# Tuning a minibinder against an Oscillospiraceae transcriptional repressor

The target is a transcriptional repressor from an Oscillospiraceae bacterium.

Target sequence: MIQKRAAVLQVLRDSEGHLQAEEIYRRVKEKYPGIVLATVYNNLHALCEAGLIRHIPTMEGADFYDKTVTPHEHAVCSVCGRLMDADIEDFGTVLRQYTKLPILHYDLILHTVCPECNEQ

Starting binder: SRYEEDRAIAIIVTEIAVFILPKGAANLSRSEKETLLRILAELYKDANAENKEDIQELQDVIRNN

Predicted starting complex, target first:
């Protein structure tokens, strides 16, 4: 119910920014041992619909959920697979210059090699 | 719009739940309990069925702990 939804939100807010549903489930289960993964997904969906968190779809692997709801971009490392924040200033403004469609939101995932994997 | 009002109430109810969760209702002052119960009662008047159920759950937590 609402207490489990609040726990899901709190887990994400206590994190460093973005988590996959399985990690959220593992952390919530510490407080609610009987919780099942389906309940976590239902609460993540409700939180996304309310605009309290953001769903980050990925091309491969499990999707991420981000506590930061203000628009920003992400990058995934092609070597290690971790998700990073990408700071692309004013991309939404530029993007709207190139289409006549009204853009409600957009998602952008950069594929890169993170600093740790890009040694030397 | 009705959708926007339901969404706004859901946000407020969720934030109240987050506020209560780390404290536990037993750690709320009498003034905090009274204020939260008043806010929840006002939200209830305009809430949809799902939000009403969530509001009642929070009210029960506050009243019984």
């Amino acid at each position: 119910m609402i207490q489990k939804r609040a726990a899901v939100l709190q887990v994400l807010r206590d994190s460093e920014g973005h988590l996959q549903a399985e990690e959220i489930y593992r952390r919530v289960k510490e407080k609610y041992p009987g919780i099942v993964l389906a309940t976590v997904y239902n609460n993540l969906h409700a939180l996304c619909e309310a605009g309290l968190i953001r769903h980050i779809p990925t091309m491969e692997g499990a999707d991420f959920y981000d506590k930061t709801v203000t628009p920003h971009e992400h990058a995934v490392c092609s070597v290690c697979g971790r998700l990073m924040d990408a700071d692309i200033e004013d991309f939404g403004t530029v993007l709207r210059q190139y289409t006549k469609l009204p853009i409600l939101h957009y998602d952008l995932i950069l594929h890169t090699v993170c600093p740790e994997c890009n040694e030397q | 719009s009705r959708y926007e009002e339901d969404r706004a109430i859901a946000i407020i109810v969720t934030e109240i739940a987050v506020f209560i969760l780390p404290k536990g209702a037993a750690n709320l002052s009498r003034s905090e309990k009274e204020t939260l119960l008043r806010i929840l009662a006002e939200l209830y008047k305009d809430a949809n069925a799902e939000n009403k159920e969530d509001i009642q759950e929070l009210q029960d937590v506050i009243r019984n702990n």

All structures here are predicted, and each effect comes from comparing computed interfaces, not from measurement.

## Helix 3 and Val18

Can you tell me whether E57M improves or worsens predicted binding?

It worsens it greatly. In the starting design, our first baseline, Glu57 on binder helix 3 lies against the target's Met1 and Ile2 and hydrogen-bonds to Gln3 and the Ile2 backbone. Methionine has similar reach but no carboxylate to make those bonds, which may be why the mutant cannot be placed reliably.

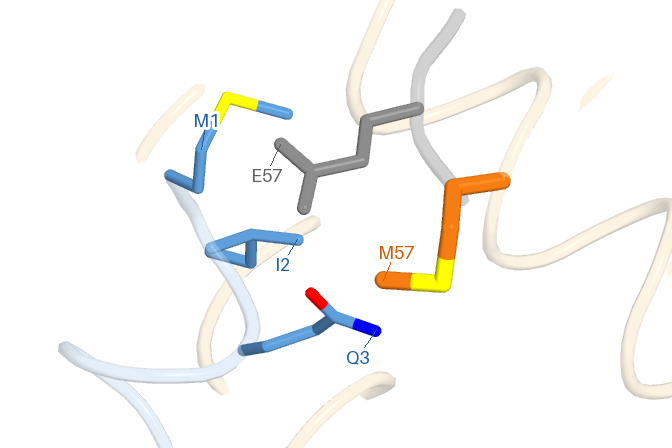
E57M beside the target's Met1, Ile2 and Gln3, with the old side chain in gray, the new one in orange and target residues in blue. In every panel, a dashed line is a polar contact in that particular model; only those that persist from model to model count as bonds in the text.

Quick sanity check on E57G: gain, loss, or wash?

A large predicted loss, again without a dependable binding position. Glycine gives up both the hydrogen bonding and the bulk of Glu57, and it tends to loosen helices too.

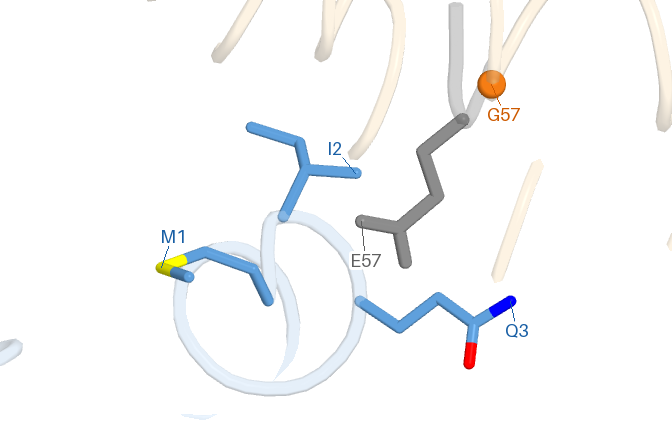
E57G with the target's Met1, Ile2 and Gln3.

Can the V18E mutant out-bind the baseline?

No, it is predicted to fall short. Val18, on binder helix 1, rests against the target's Ala6 and Leu9, whereas the glutamate mutant has no trustworthy pose. Pressing a charge onto that nonpolar patch is probably costly.

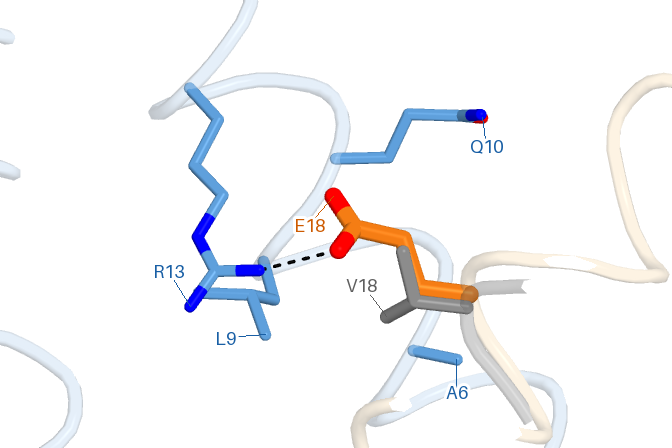
V18E with the target's Ala6, Leu9, Gln10 and Arg13.

Do E50H and E53A together improve or worsen binding?

Neither; the prediction looks neutral. On binder helix 3, Glu50 forms a salt bridge with the target's Arg5, and histidine keeps no lasting contact in its place. Position 53 has none before or after. The bridge seems dispensable, perhaps because the binder's Asp54 also pairs with Arg5. The baseline stays.

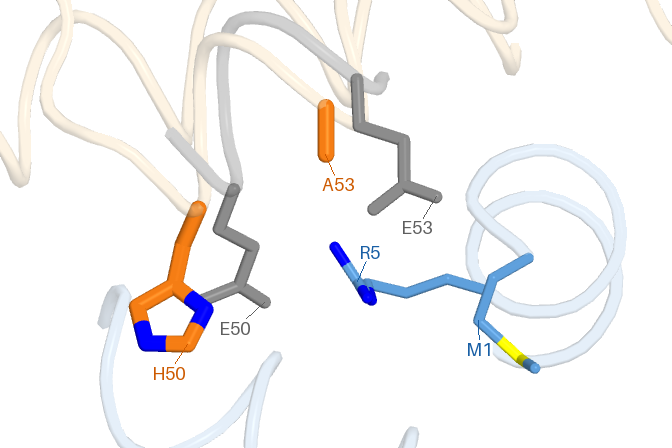
E50H and E53A with the target's Met1 and Arg5.

Is E50I plus E57K a gain, a loss, or a wash?

A heavy predicted loss, with the binder's placement left uncertain. Isoleucine cannot pair with the target's Arg5, and lysine reverses the charge facing Met1, Ile2 and Gln3. Earlier mutants make E57K the likelier cause, though this pair does not separate the two.

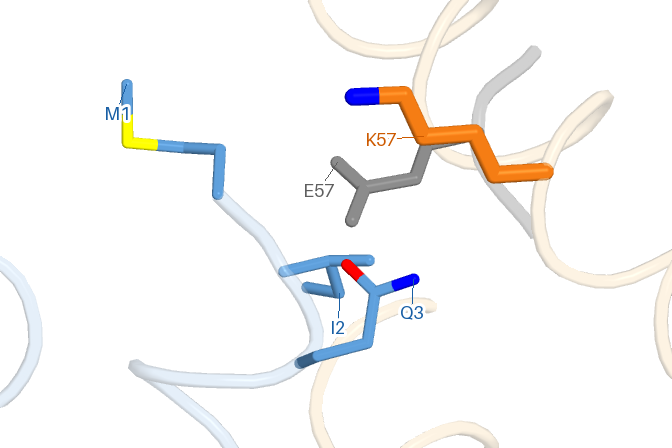
E57K with the target's Met1, Ile2 and Gln3.

## Along helix 1

Can a mutant with Y3H and R7A beat the baseline?

No, its predicted binding is weaker. The binder's Tyr3 only grazes the target's Glu49, but Arg7 leans on Ala50 and hydrogen-bonds to the backbone of Glu49 and Ala50, at the end of a target helix. Neither replacement holds a contact. Arg7 had more to lose, so it is the stronger suspect.

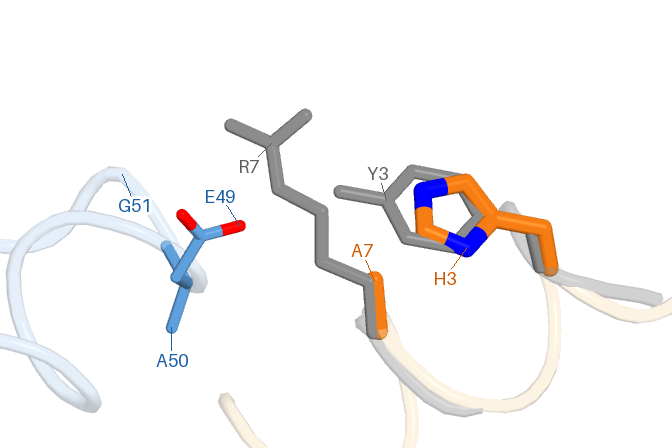
R7A and Y3H with the target's Glu49, Ala50 and Gly51.

Can you tell me whether T14V helps or hurts?

It improves predicted binding. The binder's Thr14 sits against the target's Leu52, while Val14 meets Ile2, Arg5 and Ala6. Swapping a hydroxyl for a methyl keeps the branched shape and may suit these largely nonpolar surroundings a little better. T14V joins the baseline.

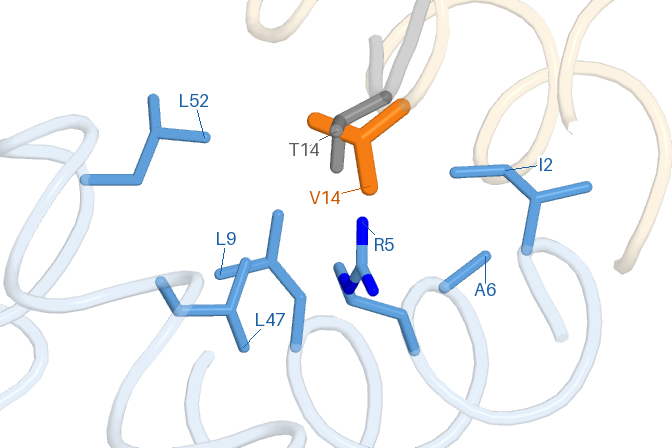
T14V among the target's Ile2, Arg5, Ala6, Leu9, Leu47 and Leu52.

Quick check on P22E with R63L: gain, loss, or wash?

A predicted gain. Binder Pro22 has no lasting contact, and Glu22 just brushes the target's Gln10. Position 63, on helix 3, stays out of the interface. Meanwhile the binder's Leu21 picks up Gln10, and Val14 lets go of Ala6. Removing proline might let helix 1 settle differently, but neither mutation can claim the credit alone. Both carry forward.

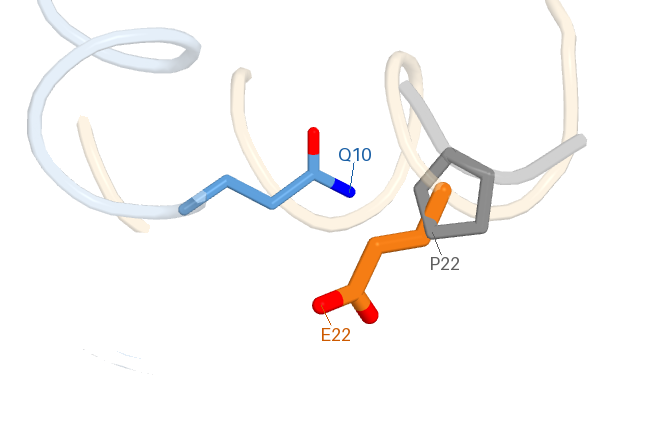
P22E with the target's Gln10.

Can A10F out-bind the baseline?

Yes, in the prediction it can. The binder's Ala10 makes no steady contact, while the phenylalanine ring reaches the target's Arg5, Ala46 and Ala50, apparently filling unused space. Binder Val14 shifts from Arg5 to Leu52, and Ala17 gains contact with Ile2. A10F enters the baseline.

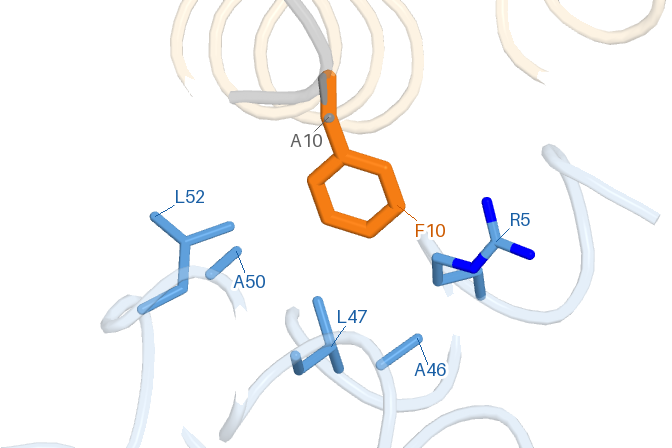
A10F among the target's Arg5, Ala46, Leu47, Ala50 and Leu52.

Does V18K improve or worsen predicted binding?

It worsens it sharply. Where the binder's Val18 covers the target's Ala6 and Leu9, lysine stretches along Leu9, Gln10 and Arg13, bringing its positive charge close to the arginine's. Binder Glu22 also loses Gln10. Repulsion probably contributes, but since glutamate fares poorly too, the site seems to prefer an uncharged, nonpolar residue.

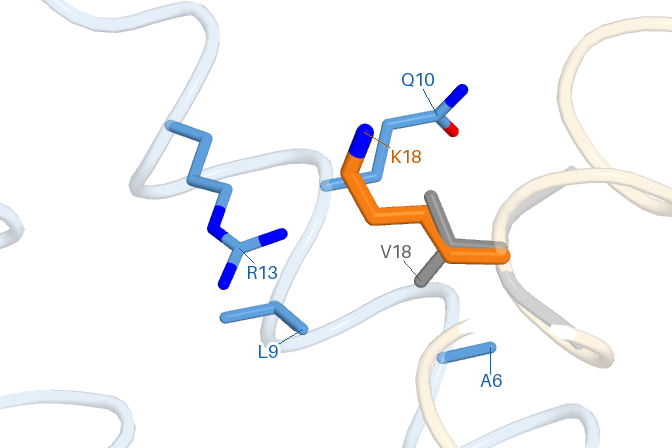
V18K with the target's Ala6, Leu9, Gln10 and Arg13.

And A17V: gain, loss, or wash?

A large computed loss. The binder's Ala17 nestles against the target's Ile2, and with valine no reliable complex emerges. The gap is probably too tight for a branched side chain.

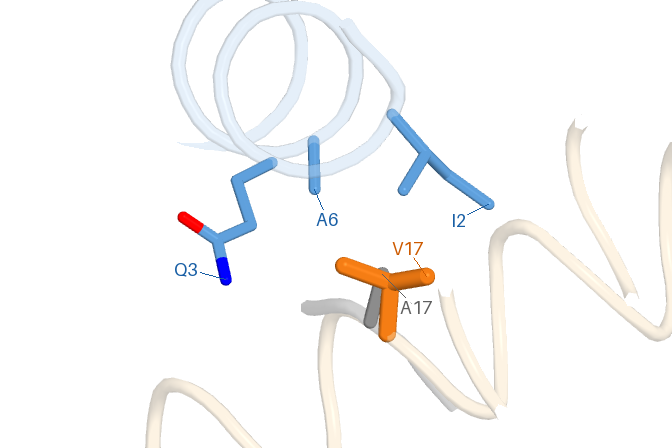
A17V with the target's Ile2, Gln3 and Ala6.

## Position 22 and the middle of helix 1

Can the E22L and E57K double mutant outdo the baseline?

No, it is predicted to fall far short. Binder Glu22 touches the target's Gln10, close to the like-charged Asp14, while leucine makes no stable contact. Lys57 abandons Met1, Ile2 and Gln3 for the target's Val69, suggesting a displaced binder. The binder's Val18 and Leu21 also lose Leu9 and Gln10, respectively. This fits the earlier losses at position 57, although E22L may share the blame.

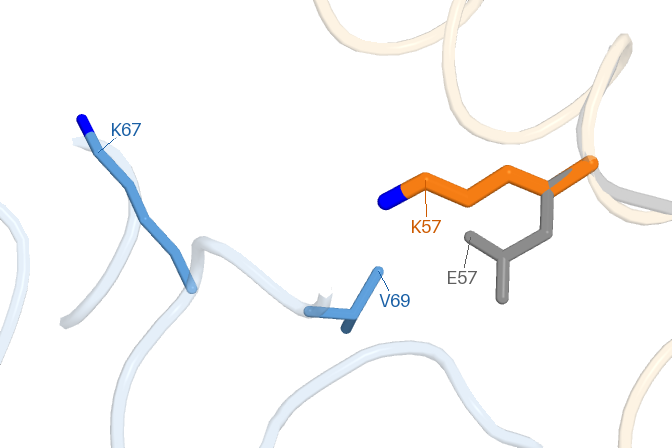
E57K with the target's Lys67 and Val69, the old binder overlaid on the new pose.

Can you tell me whether V14T with E22K improves or worsens things?

Neither; predicted binding is about level, and the baseline stands. Like valine, binder Thr14 contacts the target's Leu52, and it adds a hydrogen bond to Arg5. Lys22 keeps Gln10 and removes the like charge near Asp14. The mutations may offset each other, or threonine may cost little now that Phe10 is present.

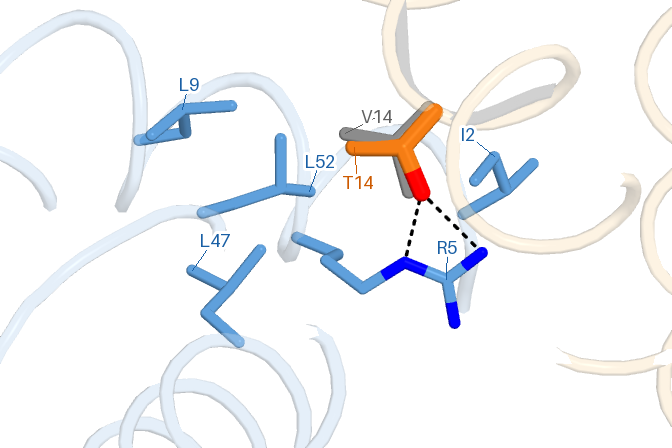
V14T among the target's Ile2, Arg5, Leu9, Leu47 and Leu52.

Quick check on E22N alone: gain, loss, or wash?

A predicted wash, so Glu22 stays. Asparagine hydrogen-bonds to the target's Gln10 and avoids the like charge near Asp14, but the binder's Val18 slips off Leu9. Position 22 evidently does not need a negative charge.

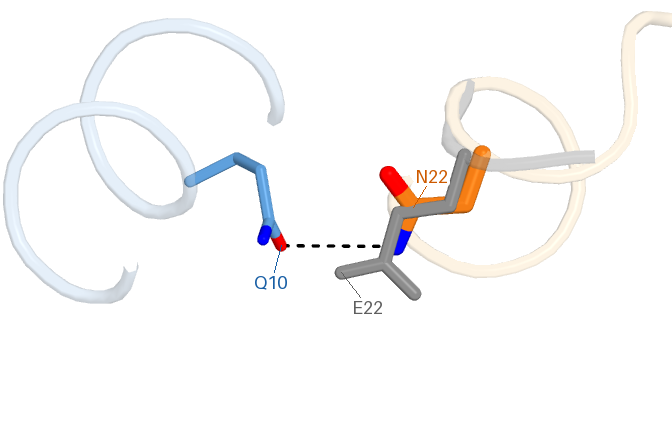
E22N with the target's Gln10.

Can the I11Y mutant out-bind the baseline?

No, it comes out weaker in the prediction. Isoleucine and tyrosine both meet the target's Leu52. The binder's Arg7 even regains a hydrogen bond to the Glu49 backbone, and Glu15 reaches Leu52. These contacts do not explain the decline; the broad ring may simply fit less well.

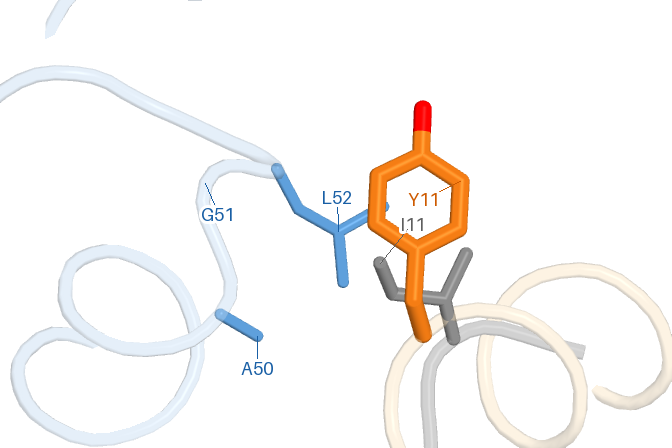
I11Y with the target's Ala50, Gly51 and Leu52.

Does V13W improve or worsen binding?

It worsens predicted binding severely. Tryptophan touches the target's Ile2, as binder Val13 does, and Phe10 gains Leu47. However, the binder's Ala17 loses Ile2, and Glu57 loses its hydrogen bonds to Gln3 and the Ile2 backbone. The bulky ring seems to pry the start of the target chain out of its seat.

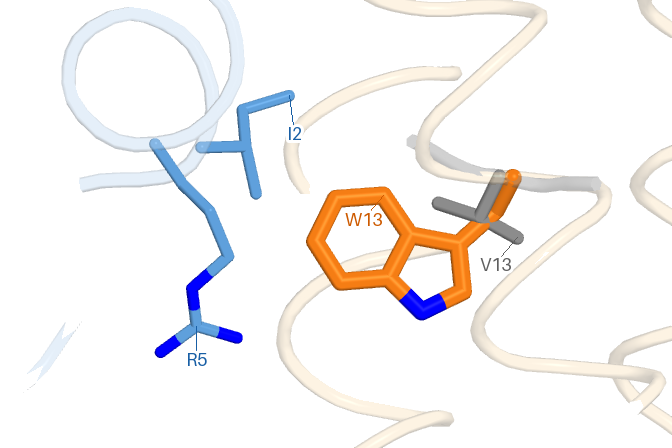
V13W with the target's Ile2 and Arg5.

## Around the target's Arg5

Is D54R a gain, a loss, or a wash?

A large predicted loss, with no convincing bound arrangement. Asp54, on binder helix 3, flanks the target's Ile2 and forms a salt bridge with Arg5. Arginine would turn that attraction into repulsion and add bulk in a close-fitting spot.

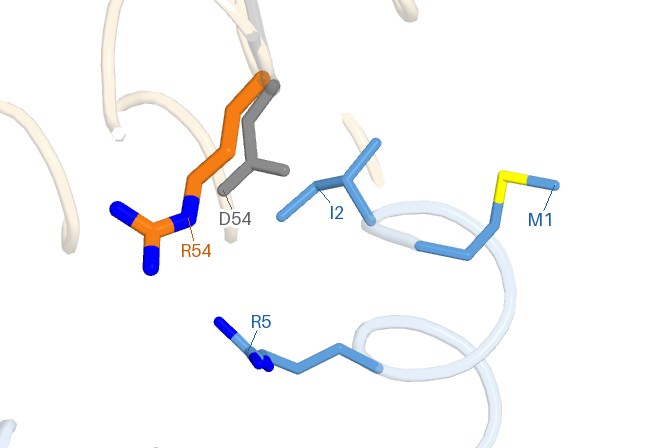
D54R with the target's Met1, Ile2 and Arg5.

Can Y3K with D54E beat the baseline?

No, the prediction is a tie, and neither is kept. Binder Glu54 preserves both the Ile2 contact and the Arg5 salt bridge, suggesting that charge matters more here than exact length. Lys3 drops Tyr3's faint touch on the target's Glu49, and binder Glu57 loses its bond to Gln3, at no evident net cost.

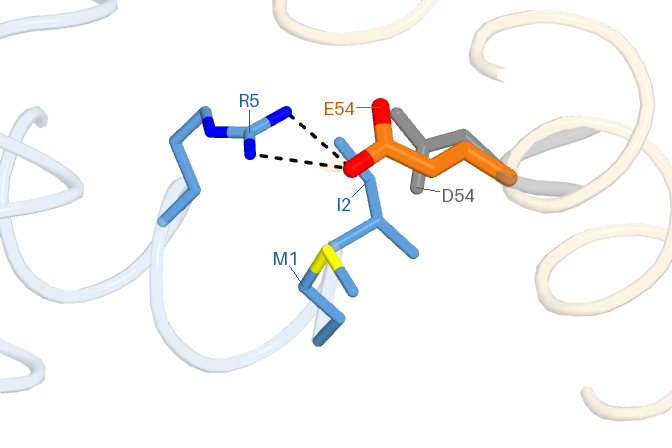
D54E with the target's Met1, Ile2 and Arg5.

## The resulting design

The best design carries A10F, T14V, P22E and R63L. It is predicted to bind far better than the start, with a confidently modelled interface.

Final binder: SRYEEDRAIFIIVVEIAVFILEKGAANLSRSEKETLLRILAELYKDANAENKEDIQELQDVILNN

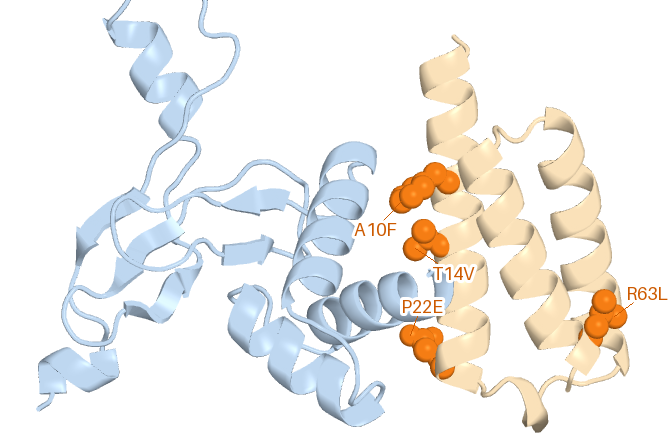
The final complex, with the target in pale blue, the binder in pale orange and side chains that differ from the start as orange spheres.

## What this target wants

The predictions favor a close fit around the target's Ile2, supplied by the binder's Val13, Ala17, Asp54, Glu57 and Leu58. Positions 13 and 17 should stay small, and position 54 acidic to pair with the target's Arg5. Position 57 favors glutamate, which hydrogen-bonds to the backbone of the target's Met1 and Ile2; methionine, glycine and both lysine-containing mutants fare much worse.

Along binder helix 1, they favor phenylalanine at 10 against the target's Arg5, Ala46 and Ala50, and compact nonpolar residues at 11, 14 and 18 against Leu52, Ala6 and Leu9. Arg7 appears worth keeping for its backbone bond to Ala50. The binder's Glu15 pairs with the target's Arg13, and Leu21 covers Ala6, Ala7 and Gln10, but neither is tested, nor is Leu58. Binder positions 3, 50 and 53 look tolerant, and 22 accepts several polar residues.

The changes to avoid, by these predictions, are added bulk at binder positions 11, 13 or 17, either charge at 18, a positive charge at 54, and the loss of Glu57.